Scientist: The target is an aldehyde-activating protein from Sphingomonadales, possibly one domain of it: MTQHLEGRCLCGAISYSVAGEPAGQLVCHCRDCQRQTGSACSTIMGVPAAALTINGEPSVFQHEGESGRSVKRFFCGDCGSPLFTEAEASPGVMWVKTGTLDNPDAFTPQVHIWCVSKQSWLETGDVPAAERNP

The starting binder is this nanobody: QVQLQESGGGLVQPGGSLRLSCAASGGTSNTWAMSWVRQAPGEGREWVSSIVLKDGSTFYADSVKGRFTIARDNVKNTLYLLMDSLKSDDTAVYYCAKYDNDYEYVYVSHWGQGTQVTVSS

This is the structural model for those sequences.
């Protein structure tokens, strides 16, 4: 059954909607995510990119991630909010930064990945944790 | 060992049609979705279409929406791409991609060898 989620950047210049159930809901502790978000980790929800409708024009930063593969990081050029990540390893999948959802409690983390670089004070609780991605 | 083998490519005139097939063999139990991704000469890879295995949902890039149809035969483990109203911009090598979901992390686990589609008058 199709779920409908909405979100926006801090200033509202960019908004989006997502149709359907998320493909994956995870917490990434890699160093790139820590630097890009300015936070201990990144909480992301995977969706088919075509299920994501974007209003406004995000800025894009493209770089090689820790695996050596291309990563595109979408953010608001006006307020800086990180919004989406598109990775070469998963074409056609968009990873939505769940902190930008209008209802962030819709995010239910299923796994922690890249725990080799997880900050030591952060506990994963009952959610499974992996040292790196699969 | 998972293997993906594409077929059905060829030379076709603009406005023509083709059907691509991707036969999958080996273990497929953790497959989240299957997709077609294409690469034109001198270009990066461009995602074309996906089908999500759990619910059969289909998705298309804007450049092909309304012209291409993705379908899967679960019994034969075969993915199809029906391409209608082909344009010269559709010329590319078309790859089949298998997406696994390991612990809610979705990624392409296997790529096919590719099949050439050429649209020219």
């Amino acid at each position: 059954m199709t779920q409908h989620l909405e979100g926006r950047c801090l200033c509202g210049a960019i908004s989006y909607s997502v149709a359907g159930e998320p493909a994956g809901q995870l917490v990434c502790h890699c160093r790139d995510c820590q630097r890009q978000t300015g936070s201990a980790c990144s909480t992301i929800m995977g969706v088919p990119a075509a299920a994501l409708t974007i209003n406004g024009e995000p800025s894009v930063f493209q770089h090689e991630g820790e695996s050596g593969r291309s990563v595109k990081r979408f953010f608001c050029g006006d307020c800086g909010s990180p919004l989406f990540t598109e990775a070469e390893a998963s074409p056609g999948v968009m990873w939505v930064k769940t902190g930008t959802l209008d209802n962030p409690d819709a995010f239910t983390p299923q796994v922690h990945i890249w725990c080799v670089s997880k900050q030591s004070w952060l506990e994963t609780g009952d959610v499974p944790a992996a040292e790196r991605n699969p | 060992q998972v293997q993906l083998q594409e077929s059905g490519g060829g030379l076709v005139q603009p406005g023509g049609s083709l059907r691509l097939s991707c036969a999958a063999s080996g273990g497929t139990s953790n497959t989240w979705a299957m997709s077609w991704v294409r690469q034109a000469p001198g270009e990066g890879r461009e995602w074309v279409s996906s089908i999500v295995l759990k619910d059969g949902s289909t998705f298309y890039a804007d450049s092909v929406k309304g012209r291409f149809t993705i379908a899967r035969d679960n019994v034969k483990n075969t993915l199809y791409l029906l391409m209608d109203s082909l344009k010269s911009d559709d010329t590319a090598v078309y790859y089949c991609a298998k997406y696994d979901n390991d612990y809610e992390y979705v990624y392409v686990s296997h790529w096919g060898q590719g099949t050439q589609v050429t649209v020219s008058s």

Where do they meet?

Colleague: The binder's framework and CDR3 surround the target loop at Pro91, while CDR1 and CDR2 lie against target Pro48. CDR3 also reaches a largely nonpolar surface that includes target Ala23, Leu26, Trp95, Ile113 and Pro134. These structures and all binding effects are computed predictions, not measurements. Numbering runs sequentially along each chain, without an antibody scheme.

Scientist: Would the binder mutations N101R/Y103D/E104D be worth keeping?

Colleague: No, predicted binding declines. In the starting binder, Asn101 hydrogen-bonds to the target's Ala23 backbone, while Tyr103 and Glu104 rest against target Val111 and Gln110. The variant cannot be placed reliably, so its contacts offer no explanation.

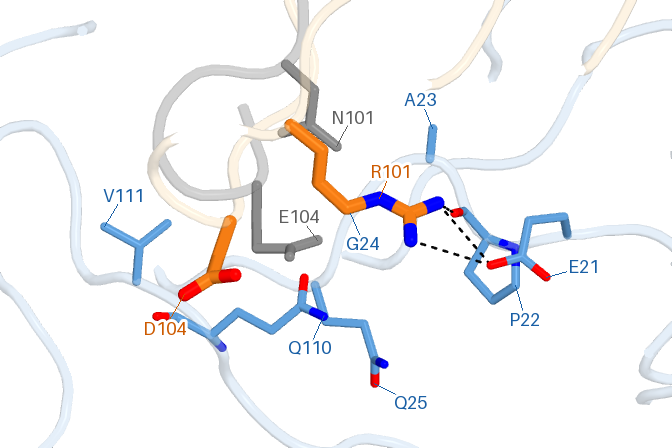
E104D and N101R near target Ala23, Gln110 and Val111, with old side chains gray, new ones orange and target residues blue. Dashes in these pictures mark polar contacts in a single prediction; the text follows the consensus of the predictions, so the two can differ.

Scientist: What is the expected affinity change for W32S/V106M?

Colleague: A decrease. Binder Trp32 covers target Ala23, Pro48 and Val93, and binder Val106 meets target Ala23 and Trp95. Serine probably cannot replace that broad ring, though the variant's pose is uncertain and methionine may contribute.

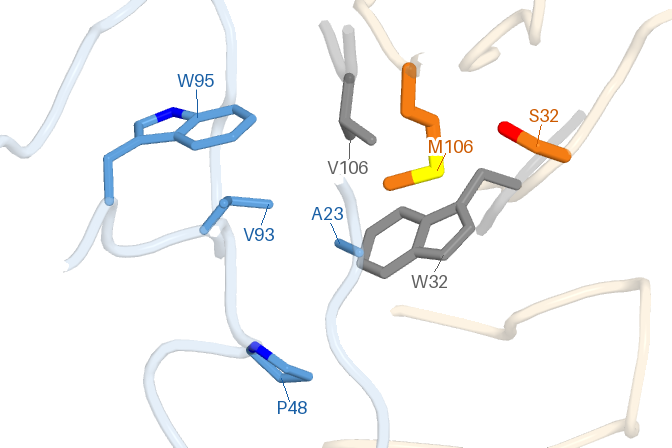
V106M and W32S beside target Ala23, Pro48, Val93 and Trp95.

Scientist: Does Y103W/Y107D give the target a stronger partner?

Colleague: Yes, a stronger one is predicted, and it becomes the parent sequence for further mutations. Binder residue 103 moves from target Val111 to Ala23, Gly24 and Gln110, hydrogen-bonding to the last. Where binder Tyr107 only grazed the surface, Asp107 meets target Ala89 and hydrogen-bonds to Asn133. The new bonds may help, but the whole pose shifts too.

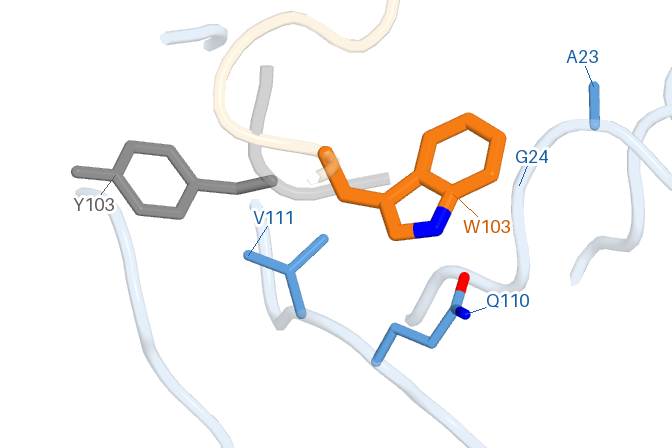
Y103W with target Ala23, Gly24, Gln110 and Val111.

Scientist: Does F59Y/E104G/Y105F undermine what the parent sequence does well?

Colleague: No, it is predicted to build on it, and becomes the new parent. Binder Tyr59 keeps phenylalanine's contacts with target Pro48, Ala50 and Ala51. The pose shifts, and binder residue 105 goes from brushing target Pro134 to nestling among Leu26, Ile113, Asn133 and Pro134. The binder's flexible Gly104, itself in only light contact, may let that ring settle.

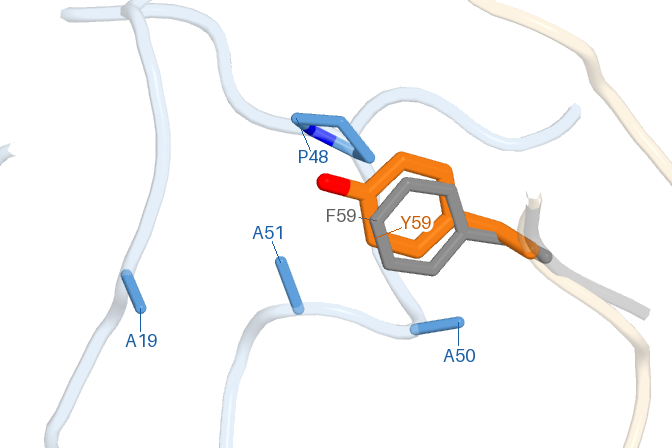
F59Y beside target Pro48, Ala50 and Ala51.

Scientist: If W32F/N101V/G104T were adopted, would binding benefit?

Colleague: No, predicted binding falls sharply, and no dependable pose emerges. The binder gets a smaller ring at the position facing target Pro48 and Val93, plus two beta-branched residues that could restrict CDR3 near target Ala23 and Gly24. Any of these might be responsible.

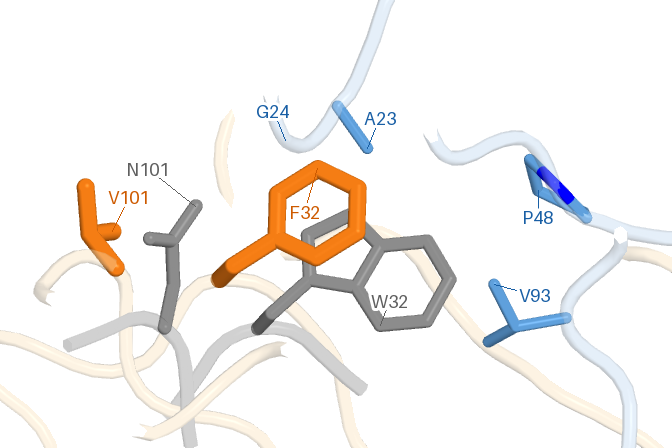
W32F and N101V near target Ala23, Gly24, Pro48 and Val93.

Scientist: How is affinity expected to change with D102I/D107E?

Colleague: It rises in the prediction, so both mutations join the parent sequence. Binder Ile102 sits against target Pro134, which aspartate scarcely reached, and binder Glu107 keeps the contact with target Ala89. A nonpolar side chain plausibly suits the proline ring better, although neither mutation appears alone.

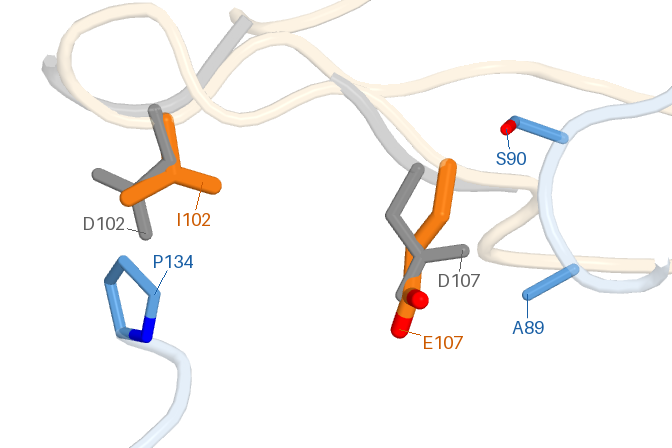
D107E and D102I with target Ala89, Ser90 and Pro134.

Scientist: Could you check whether Y99R/N101P makes a stronger partner?

Colleague: It makes a far weaker one, by prediction. Binder Arg99 retains tyrosine's hydrogen bond to the target's Pro91 backbone but loses its packing against Ser90, Pro91 and Val93. Binder Pro101 gives up the bond to target Ala23. The pose also shifts, breaking a salt bridge between binder Lys54 and target Glu21.

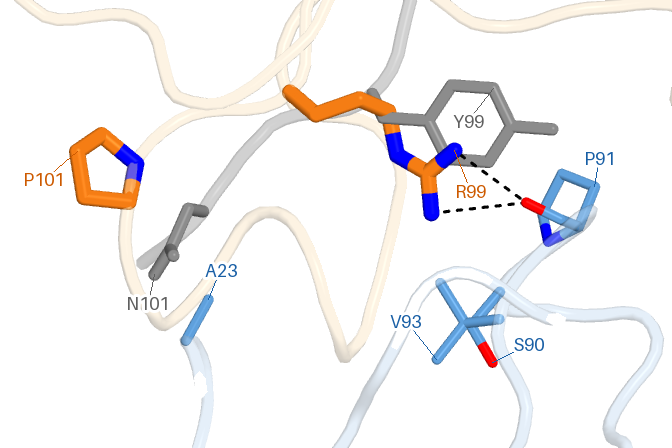
Y99R and N101P near target Ala23, Ser90, Pro91 and Val93.

Scientist: Does I102Y/F105Y undercut the parent sequence?

Colleague: No, predicted binding keeps pace, and the parent stays as it is. Binder Tyr102 still meets target Pro134, while binder Tyr105 preserves phenylalanine's contacts and adds a hydrogen bond to target Asn133. That bond may only repay the cost of taking the hydroxyl out of water.

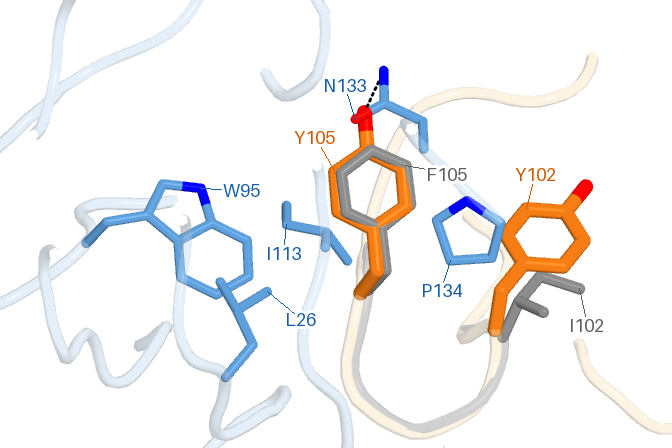
F105Y and I102Y with target Leu26, Ile113, Asn133 and Pro134.

Scientist: Would N101W/E107G be worth adopting?

Colleague: No, modelled binding declines. Binder Trp101 keeps the bond to the target's Ala23 backbone, but binder Gly107 hardly reaches target Ala89, and binder Tyr99 loses target Val93. Reduced packing around that loop may be the cost, though tryptophan's bulk could also matter.

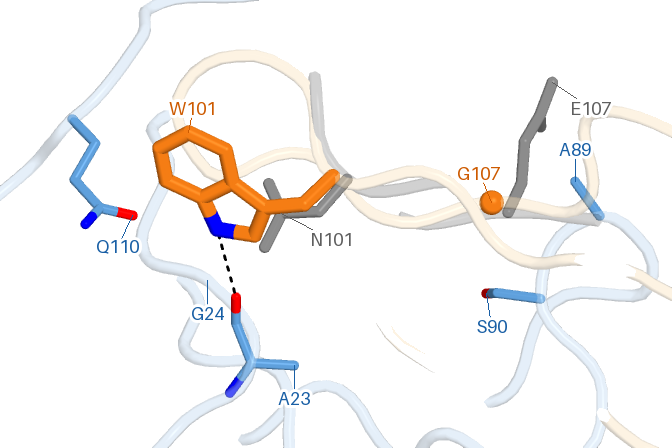
N101W and E107G near target Ala23, Gly24, Ala89 and Ser90.

Scientist: What affinity change should I expect from Y59Q/Y99W?

Colleague: A large predicted decrease. Binder Gln59 holds target Pro48 but loses Ala50 and Ala51. Binder Trp99 packs where tyrosine did, but without the hydrogen bond to target Pro91. The binder also loses its Lys54 salt bridge and some Trp32 packing, suggesting that the disturbance spreads.

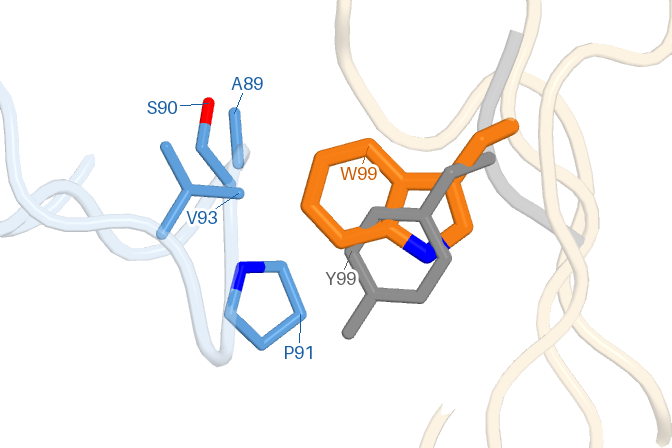
Y99W beside target Ala89, Ser90, Pro91 and Val93.

Scientist: Is S29L/Y59F/I102P a stronger partner than the parent sequence?

Colleague: No, it is predicted to be much weaker, with no reliable placement. In the parent binder, Ser29 makes no lasting contact, and phenylalanine at 59 fits earlier designs. That casts suspicion on proline, which could bend CDR3 away from target Pro134, but this is only an inference.

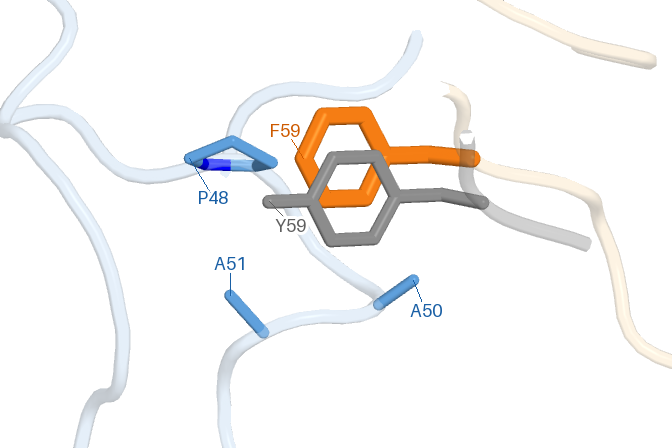
Y59F with target Pro48, Ala50 and Ala51.

Scientist: Does F105I/V108I undermine the parent's binding?

Colleague: Yes, severely, according to the prediction. Binder Ile105 keeps target Ile113 and Pro134 and gains Val111, but loses Leu26 and Asn133. Binder Ile108 loses valine's backbone hydrogen bond with target Ala89 and leans on Pro91, possibly displacing binder Trp111, which loses that contact.

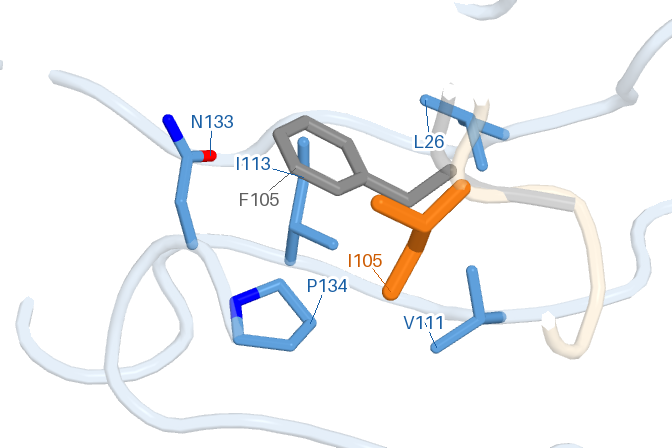
F105I among target Leu26, Val111, Ile113, Asn133 and Pro134.

Scientist: For binding purposes, is W32V/V106D worth keeping?

Colleague: No, computed binding drops steeply, and the pose is uncertain. Valine offers much less surface than binder Trp32, and aspartate puts a charge where binder Val106 meets target Ala23 and Trp95. Both seem poorly matched to this nonpolar patch.

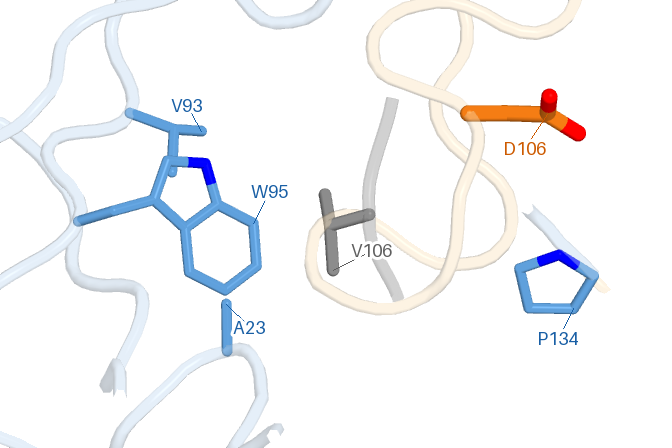
V106D, overlaid on the parent's pose, with target Ala23, Val93, Trp95 and Pro134.

Scientist: What is the expected effect of W32A/W103R/F105R on affinity?

Colleague: A large decrease is expected. The binder loses three aromatic side chains, including Trp103, which in the parent lies against target Val111 and Pro128. Alanine and charged arginines probably replace that packing badly, but there is no trustworthy pose to show how.

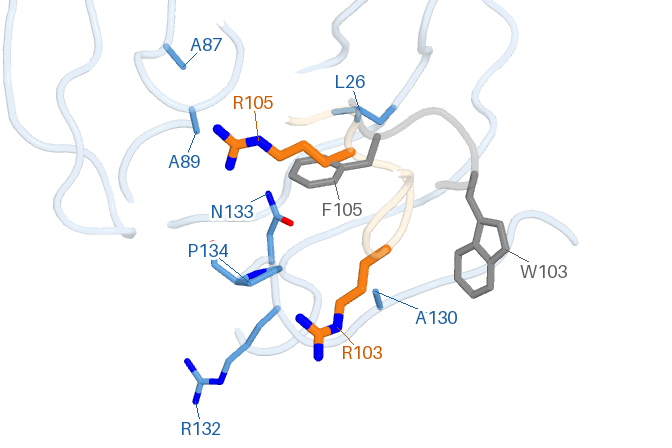
F105R and W103R near target Leu26, Ala89, Asn133 and Pro134.

Scientist: Would Y59F/F105I give the target a stronger partner?

Colleague: No, a weaker one is predicted. Binder Phe59 touches the same residues as tyrosine, while binder Ile105 again trades target Leu26 and Asn133 for Val111. This suggests that an aromatic ring spans the site better, though the missing hydroxyl at 59 may count too.

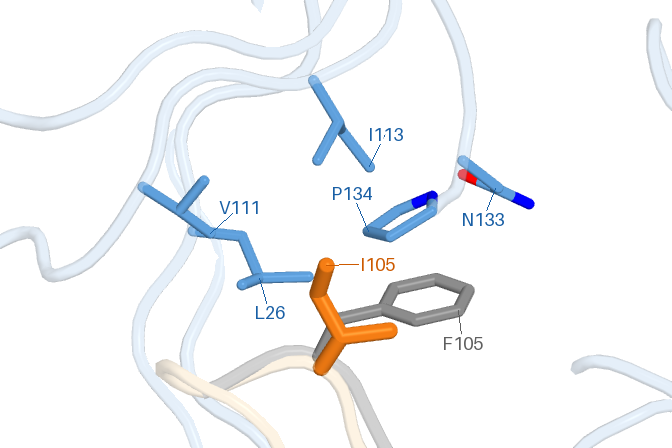
F105I with target Leu26, Val111, Ile113, Asn133 and Pro134.

Scientist: Does K54N/G104N/F105L compromise what the parent sequence does well?

Colleague: Yes, predicted binding suffers greatly. Binder Asn54 cannot form the salt bridge to target Glu21. Binder Leu105 leaves the site that phenylalanine fills, and binder Asn104 only skims target Pro134, away from the strands that glycine approaches. Lost charge pairing and a reshaped CDR3 could both contribute.

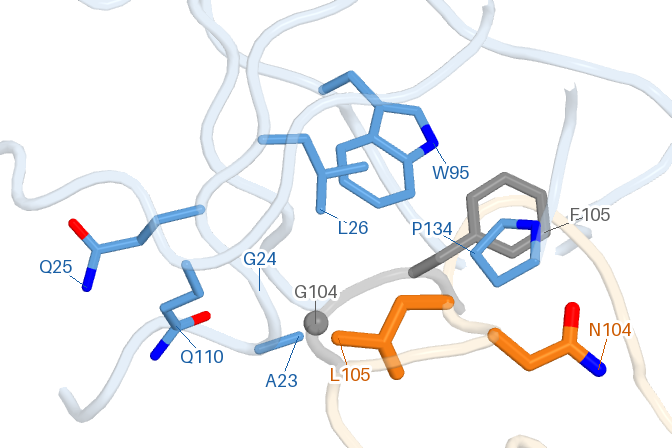
F105L and G104N near target Gly24, Leu26, Trp95 and Pro134.

Scientist: Which design comes out best overall?

Colleague: The one carrying F59Y/D102I/Y103W/E104G/Y105F/Y107E, predicted to bind far better than the start: QVQLQESGGGLVQPGGSLRLSCAASGGTSNTWAMSWVRQAPGEGREWVSSIVLKDGSTYYADSVKGRFTIARDNVKNTLYLLMDSLKSDDTAVYYCAKYDNIWGFVEVSHWGQGTQVTVSS

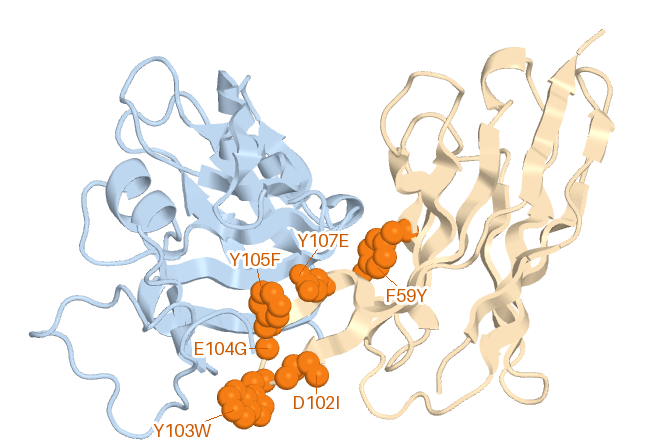
The whole final complex, with the target pale blue, the binder pale orange and side chains that differ from the start as orange spheres.

Scientist: What does this target want from a binder?

Colleague: The predictions favor broad nonpolar contact supported by a few polar bonds. On the binder, that means Trp32 over target Ala23, Pro48 and Val93, an aromatic ring at 59 beside target Ala50 and Ala51, and phenylalanine or tyrosine at 105 between target Leu26 and Pro134. Binder Tyr99 supplies both packing and a hydrogen bond at target Pro91, which the framework's Val37, Trp47 and Trp111 also surround.

Elsewhere in CDR3, they favor isoleucine or tyrosine at 102, tryptophan at 103, glycine at 104, valine at 106 and an acidic residue at 107. They also favor keeping three links: binder Lys54 to target Glu21, binder Asn101 to the target's Ala23 backbone, and the binder's Val108 backbone to target Ala89.

Variants fare worse when they shrink Trp32, replace Tyr99, remove the ring at 105, put charge on the nonpolar contacts or introduce proline into CDR3. Because the mutations come in groups, each of these single-position preferences remains an inference.